Designing an antibody Fv against a Thermococcus AsnC/Lrp protein

The target is the Thermococcus transcription regulator AsnC/Lrp ligand binding domain-containing protein: MKSILLIRGFRGCEKFIDYYLKIHSFPKEIFLVEGEYNIIAEIEYEDYESFKKLVSELCKLHEVSKITILNVKNLS

The starting Fv, numbered sequentially along each chain, is: VH: EVQLQESGPGLAKPSQTLSLTCSVTGSSITDDYWNWIRKFPGNKLEYMGYISSRGYAYYNPSLKSQISITRDTSKNHYYLQLNSVTTEDTATYYCARETVMQMGFDVWGTGTTVTVSS VL: DIVLTQSPASLPVSLGQRATISCRASKSVTQNGISFLHWYQQKPGQPPKPLIYLASKLASGVPARFSGSGSGTDFTLNIHPVEEEDAATYYCQHSFSSPETFGGGTKLEIK

Folding the sequences together gives this model.
Amino acid sequence: MKSILLIRGFRGCEKFIDYYLKIHSFPKEIFLVEGEYNIIAEIEYEDYESFKKLVSELCKLHEVSKITILNVKNLS
Amino acid sequence: EVQLQESGPGLAKPSQTLSLTCSVTGSSITDDYWNWIRKFPGNKLEYMGYISSRGYAYYNPSLKSQISITRDTSKNHYYLQLNSVTTEDTATYYCARETVMQMGFDVWGTGTTVTVSS
Amino acid sequence: DIVLTQSPASLPVSLGQRATISCRASKSVTQNGISFLHWYQQKPGQPPKPLIYLASKLASGVPARFSGSGSGTDFTLNIHPVEEEDAATYYCQHSFSSPETFGGGTKLEIK
């Protein structure tokens, strides 16, 4: 299963979020971006409940103001 | 073994632009976070900023109007430029690596001392 | 900015004794059980050397006589037993938020 996280946080928080994602998940890609969001993360996971817990913990980080989840659908 | 080495002018005059180079061997600067830190004569350390694995630069807000951090991936070098220096910028300048899995500065260069004086 | 206050500024200690160095943060540097607080050793004429990362984890090649503890705002570096080569200045540093900051240092001196 794969999802895309669009993360908005304070400038300079990118190392903190990058670290947090990598110790709790194995993201396939992380991009530092400019615009409404600061970080785009591609997350692959086997268990949806573990993914939901990760997103819940990310939303609680004081450096994070917004997370948008895009679930990737297979077209097979 | 990862090694970092700073190089720079040693002396600068007030109002000049200070340019320093960090030469990296044993690892690619397209991985991890590559930082600049300086130590003032009173032994106080100041974090200056980083350049990321993808070339995104972050600067300490206190330096934002003066500082630029860039890189040349073909040489595996990254650079510090500090504009309009004053005698308060006299310090030993260090480059340092920070890996995402071990936060904090795990490998440091040997340091280069820059004196800013008339 | 999060201010890190180290105490004492100077710490004379006898060989074989315990040295205890404190770092206090003006704001918590801990979230979800992870403390973003690091310790460095610096000897004259040398760059800082990593000792402890994430409050309590030993950096590579660091002897077991070094240990770190604490969470939230209060952190401690312990050295036991103190050896001759431990004479140095010790710095704490946080990577919890922007900007990262350092403590003012603690100079360990062998009596």

All structures and effects on binding described here come from computation, not from experiment.

Does heavy-chain Y50K + S52H help or harm predicted binding? It harms it greatly. In the starting CDR-H2, Y50 rests against target K15, while S52 makes no steady contact. The variant cannot be placed reliably on the target, so its contacts are unknown. A lysine beside target K15 could be repelled, but this step cannot separate the two replacements.

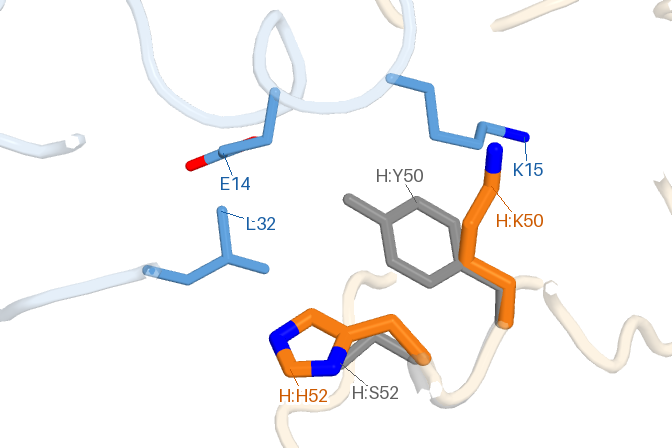
Heavy-chain Y50K + S52H laid onto the earlier pose near target E14, K15 and L32, with old side chains gray, new ones orange and target residues blue. Only one of the repeated predictions is pictured each time, with dashes for its possible hydrogen bonds; the text goes by what most predictions agree on, which may be fewer bonds.

In which direction does heavy-chain Y58F shift affinity? In neither; predicted affinity is about unchanged. This CDR-H2 tyrosine lies against target G12, and phenylalanine also reaches target R11, E14 and L32. The hydroxyl seems dispensable, but the wider contact brings no clear benefit, so the tyrosine stays.

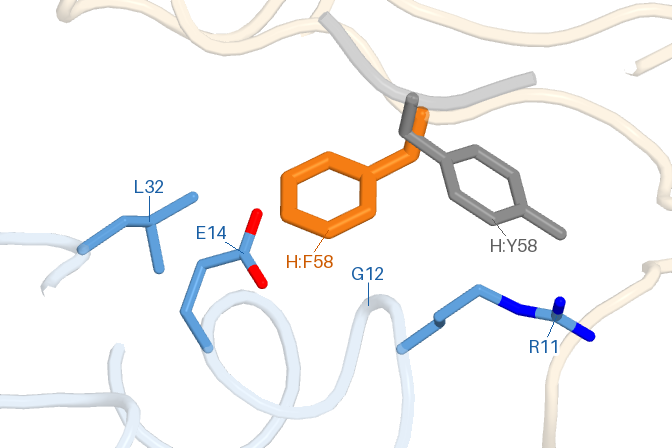
Heavy-chain Y58F with target R11, G12, E14 and L32.

Is the light-chain E100D variant a tighter or a looser binder than the working design? Neither; its computed affinity is about the same. The CDR-L3 glutamate forms a salt bridge with target K15, which the shorter aspartate only grazes. The retained charge, and the bridge from heavy-chain E98 to the same lysine, may cushion the loss. The glutamate is kept.

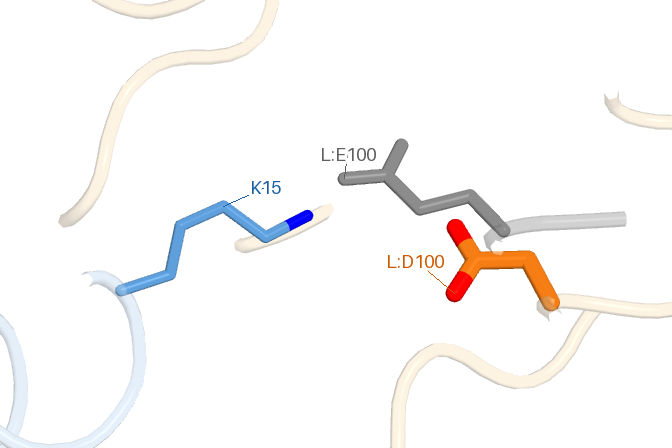
Light-chain E100D with target K15.

Would heavy-chain V100I + light-chain F96V make a stronger or weaker binder? A stronger one is predicted, and both replacements enter the working design. In CDR-H3, valine sits against target D18, Y19 and K22; isoleucine keeps these and reaches target K15. In CDR-L3, the ring that lay on target H62 gives way to a valine that just brushes target F16 and E63. Light-chain N32 gains a hydrogen bond to the target E57 backbone, while heavy-chain R54 leaves target F31 and light-chain L54 leaves target Y19. Isoleucine may fit the helix surface better, but either replacement could be responsible.

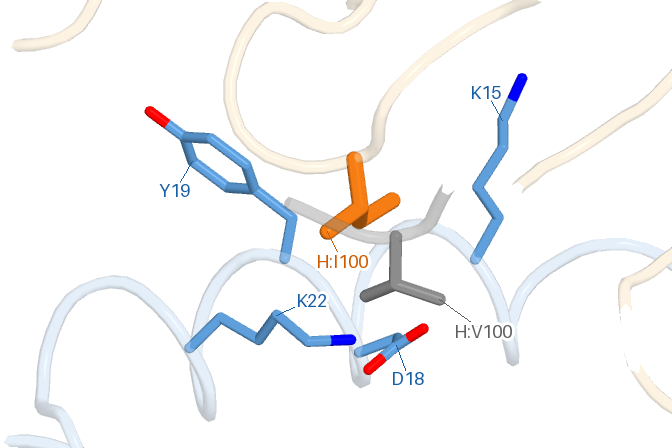
Heavy-chain V100I with target K15, D18, Y19 and K22.

Does heavy-chain I100W + M101K + light-chain Q31N help or harm? It harms predicted binding. Tryptophan keeps target Y19 and K22 but trades K15 and D18 for F26. Lysine gives up methionine's packing against target K22 and I23, and the shorter CDR-L1 asparagine hardly reaches target L61. Light-chain I34 and F36 also lose target Y19, suggesting that the replacements together disturb a nonpolar patch shared by both chains.

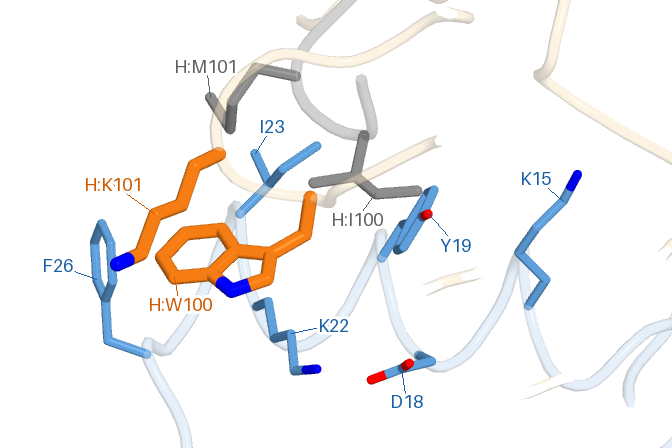
Heavy-chain I100W + M101K with target K15, D18, Y19, K22, I23 and F26.

Which way does heavy-chain A57Q + I100Y move affinity? Sharply downward, by prediction. In CDR-H2, A57 only skims target R11, whereas I100 lies along the target helix from K15 to K22. No dependable pose emerges for the variant. Both steps with an aromatic at heavy-chain position 100 have lost ground, which hints at limited room, though neither tests it alone.

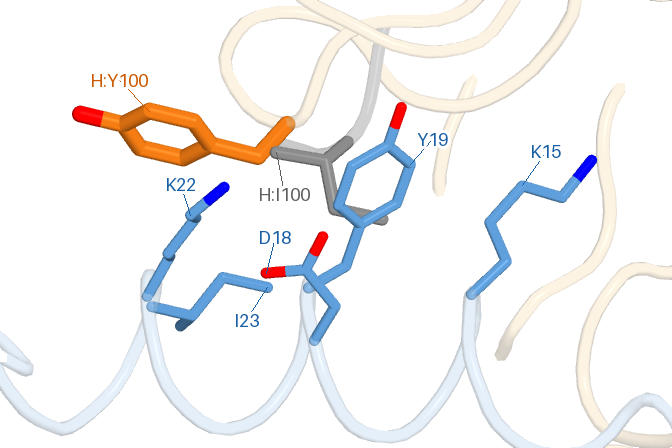
Heavy-chain I100Y with target K15, D18, Y19, K22 and I23.

Does heavy-chain Y56M give a tighter or a looser binder than the working design? Tighter, as modelled, and it is carried forward. Both side chains pack from CDR-H2 against L32 on a target strand, so the differences lie elsewhere. Heavy-chain S52 gains a hydrogen bond to target E14, and heavy-chain Y33 now touches that glutamate and bonds to the target K15 backbone, although heavy-chain I100 loses that lysine. The flexible methionine may let its neighbours settle against the helix.

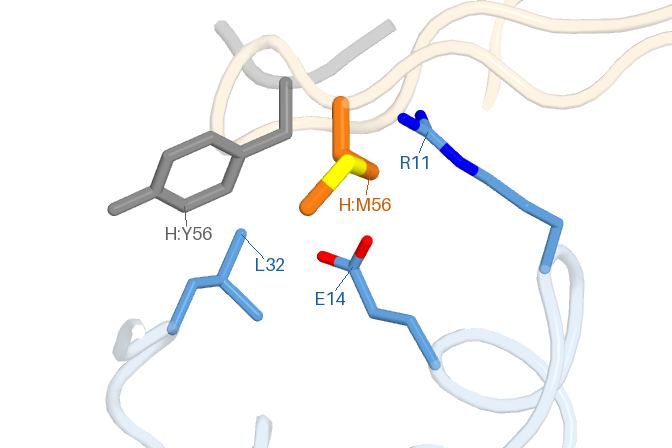
Heavy-chain Y56M with target R11, E14 and L32.

With heavy-chain Y33Q + M56I + light-chain S97I, would you expect stronger or weaker binding? Much weaker binding is expected. The step removes the CDR-H1 tyrosine that engages target E14, K15 and D18, the methionine on target L32, and a CDR-L3 serine lightly touching target F16, H62 and E63. Without a trustworthy pose the cause is uncertain, but the tyrosine has the most to lose.

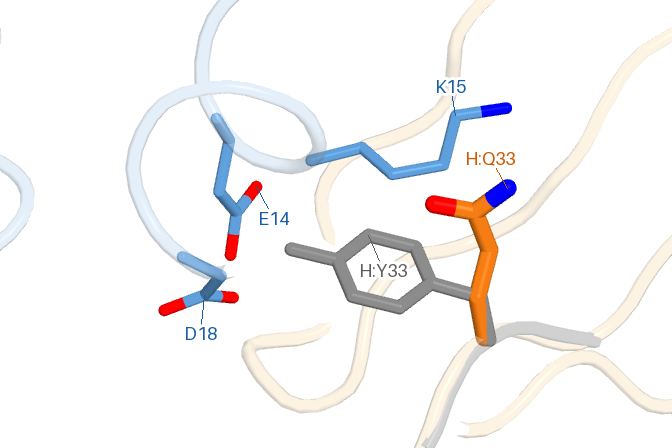
Heavy-chain Y33Q laid onto the earlier pose, with target E14, K15 and D18.

Is heavy-chain S52E + E98Y helpful or harmful? Very harmful to predicted binding. Serine donates a hydrogen bond to target E14, and the CDR-H3 glutamate pairs with target K15. The variant's placement is unresolved, but chemistry suggests two problems: an acid now faces an acid, and the target lysine loses a counter-charge.

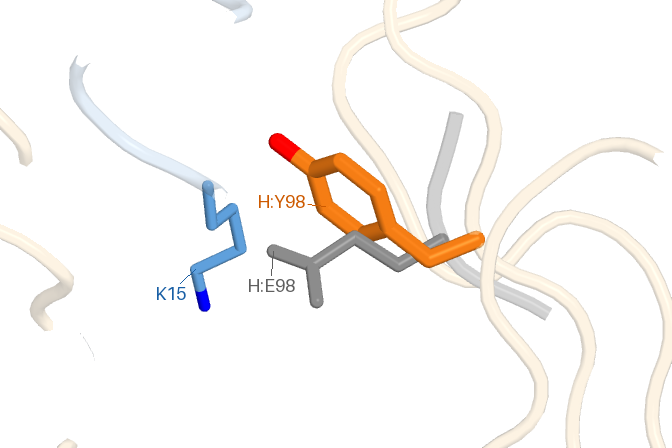
Heavy-chain E98Y laid onto the earlier pose, with target K15.

Does heavy-chain Y33H send affinity up or down? Predicted affinity drops steeply. Histidine still lies against target K15 but loses the packing with E14 and the hydrogen bonds to D18 and the K15 backbone. Heavy-chain S52 and R54 also lose their bonds to target E14. This lone replacement suggests that tyrosine's reach and hydroxyl support a whole polar network.

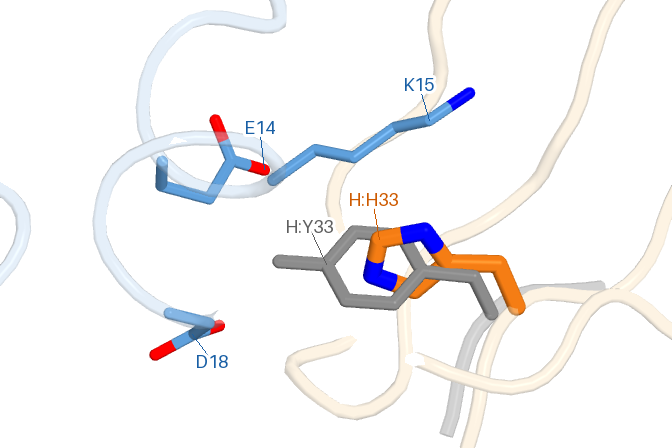
Heavy-chain Y33H with target E14, K15 and D18.

Is binding tighter or looser with heavy-chain Y33N + A57R + light-chain V96M? Far looser, by computation. In the working design, the alanine's backbone bonds to target R11 and the valine grazes target F16. The new contacts cannot be assigned with confidence. Asparagine is probably too short to reproduce tyrosine's bonds to target K15 and D18, though the other replacements may contribute.

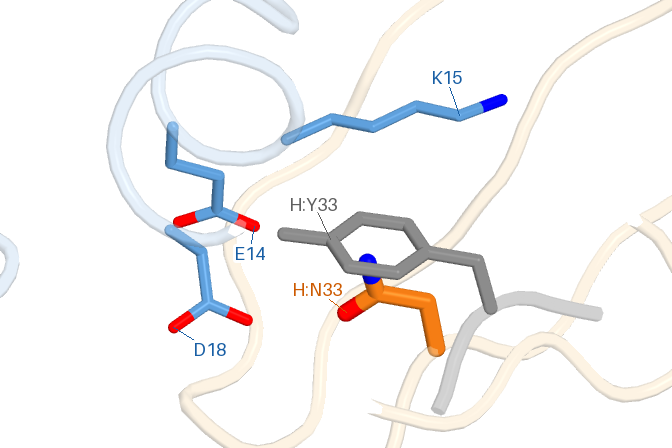
Heavy-chain Y33N with target E14, K15 and D18.

Would heavy-chain I100T + M101L + light-chain F36R strengthen or weaken binding? It is predicted to weaken it greatly. The smaller, polar threonine only skims target D18, Y19 and K22, and leucine exchanges packing against target K22 for faint contact with Y19 and I23. The CDR-L1 arginine stays on target Y19, as phenylalanine did. Heavy-chain Q102 picks up target K15 and Y19, but apparently cannot offset the thinner nonpolar contact and the loosened hold of heavy-chain Y33.

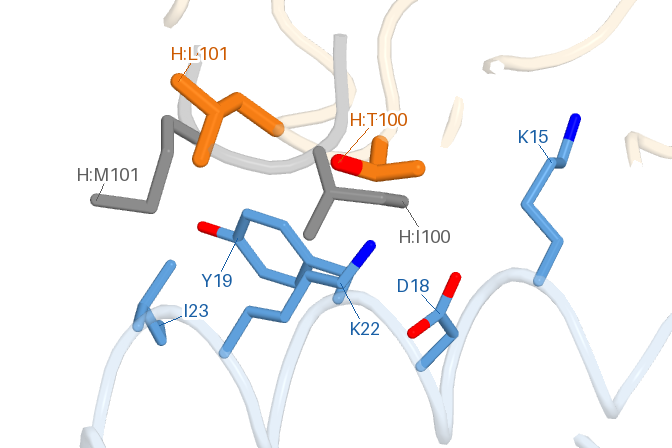
Heavy-chain I100T + M101L with target K15, D18, Y19, K22 and I23.

Does heavy-chain Y33Q + light-chain S97R help or harm? It severely harms modelled binding, and no convincing pose is found. The serine has only glancing contacts around target H62, so losing the tyrosine's bonds to target K15 and D18 is the likelier cause, in line with every other replacement of that tyrosine.

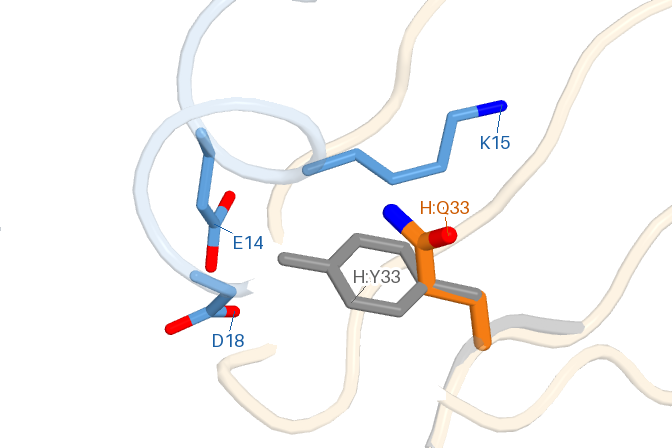
Heavy-chain Y33Q superposed on the earlier pose, beside target E14, K15 and D18.

Where does heavy-chain S52H + R54H take affinity? Far downward, according to prediction. Serine bonds to target E14, while arginine bridges target E14 and D18 and rests on I30 and L32. Afterward, heavy-chain H52 merely brushes target D18, and H54 lies on target F31. Heavy-chain Y50 gains a bond to target E14, but mostly neutral histidines seem poor partners for this acidic patch.

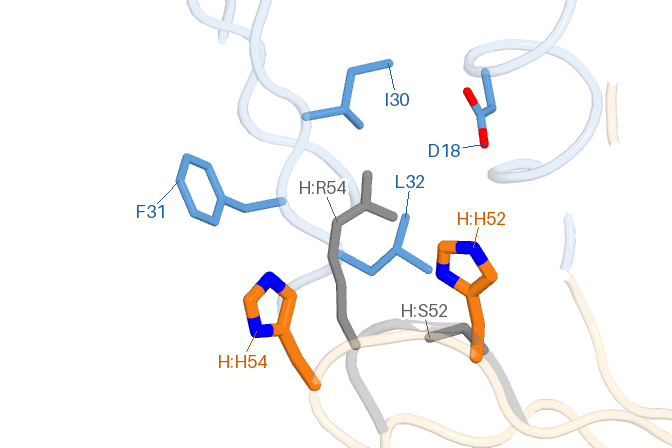
Heavy-chain S52H + R54H with target D18, I30, F31 and L32, the old binder laid onto the new pose.

Compared with the working design, is heavy-chain S52V tighter or looser? It is computed to be much looser. Valine packs against target L32 but has no hydroxyl to offer target E14, which also loses its salt bridge with heavy-chain R54 and its contact with heavy-chain Y33. New packing with target F31, V33 and E34 does not compensate. A small hydrogen-bond donor appears to suit this spot.

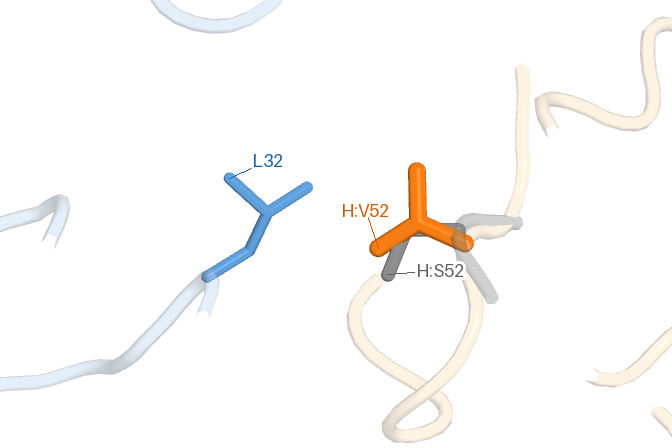
Heavy-chain S52V with target L32, the old binder laid onto the new pose.

Would you call the light-chain S98A variant stronger or weaker? Neither; predicted binding is comparable, and the working design is unchanged. This CDR-L3 position bonds to target E63 through its backbone, which alanine also does, so the serine hydroxyl seems unnecessary.

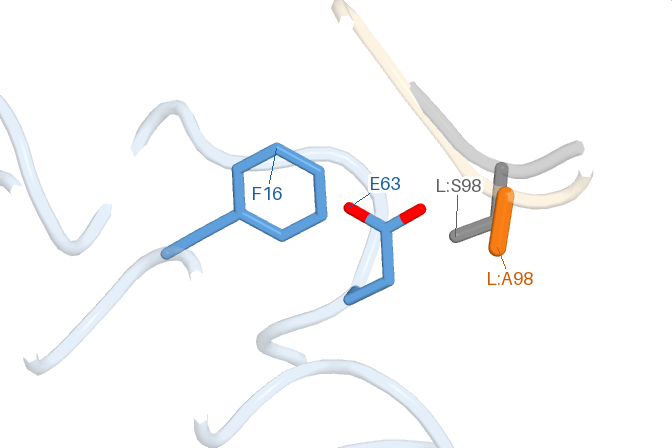
Light-chain S98A with target F16 and E63.

Does light-chain N32F help or harm? It does great harm to predicted binding. The CDR-L1 asparagine hydrogen-bonds to target Y20 and the E57 backbone. Phenylalanine lies against target Y20, K60 and L61 but can make neither bond. Across the interface, heavy-chain Y33 and S52 lose target E14, so the bulky ring may also shift how the Fv sits.

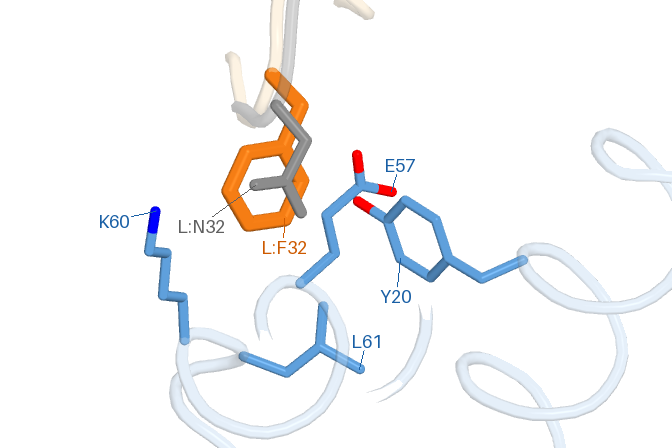
Light-chain N32F with target Y20, E57, K60 and L61.

In which direction does heavy-chain Y50W + light-chain S97R + S98A shift affinity? Upward; predicted affinity rises, and all three are kept. Tryptophan retains tyrosine's contact with target K15 and extends to G12. Arginine packs against target H62, which serine only grazed, and alanine meets target F16 while keeping its backbone bond to E63. Since light-chain S98A was neutral alone, the gain probably involves the other replacements or the combination.

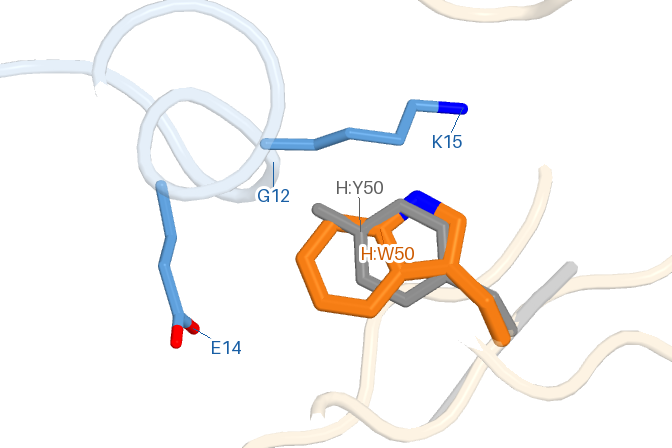
Heavy-chain Y50W with target G12, E14 and K15.

The best design overall carries heavy-chain Y50W + Y56M + V100I and light-chain F96V + S97R + S98A. It is predicted to bind far better than the start, with moderate confidence in the modelled interface.

Its sequence is: VH: EVQLQESGPGLAKPSQTLSLTCSVTGSSITDDYWNWIRKFPGNKLEYMGWISSRGMAYYNPSLKSQISITRDTSKNHYYLQLNSVTTEDTATYYCARETIMQMGFDVWGTGTTVTVSS VL: DIVLTQSPASLPVSLGQRATISCRASKSVTQNGISFLHWYQQKPGQPPKPLIYLASKLASGVPARFSGSGSGTDFTLNIHPVEEEDAATYYCQHSVRAPETFGGGTKLEIK

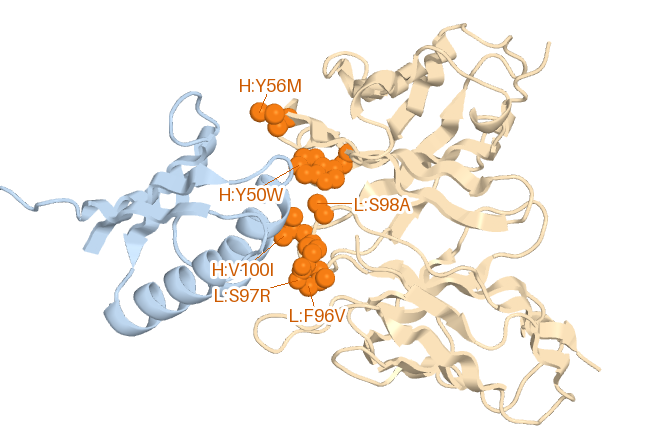
The final complex, with the target pale blue, the binder pale orange and side chains that differ from the start as orange spheres.

The predictions favor a polar network around target E14, K15 and D18, supplied by heavy-chain tyrosine at 33, serine at 52, arginine at 54 and glutamate at 98; single replacements support the first two most directly. They also favor light-chain asparagine at 32, bonding to target Y20. Around target Y19 and K22, they lean toward the nonpolar packing of heavy-chain I100 and M101 and light-chain F36. Heavy-chain M56 suits target L32, while heavy-chain W50 and light-chain R97 and A98 are supported only as a group. The predictions argue against trading side-chain hydrogen bonds at target E14, D18 or Y20 for packing and, less certainly, against aromatics at heavy-chain position 100 or like charges beside target E14 and K15.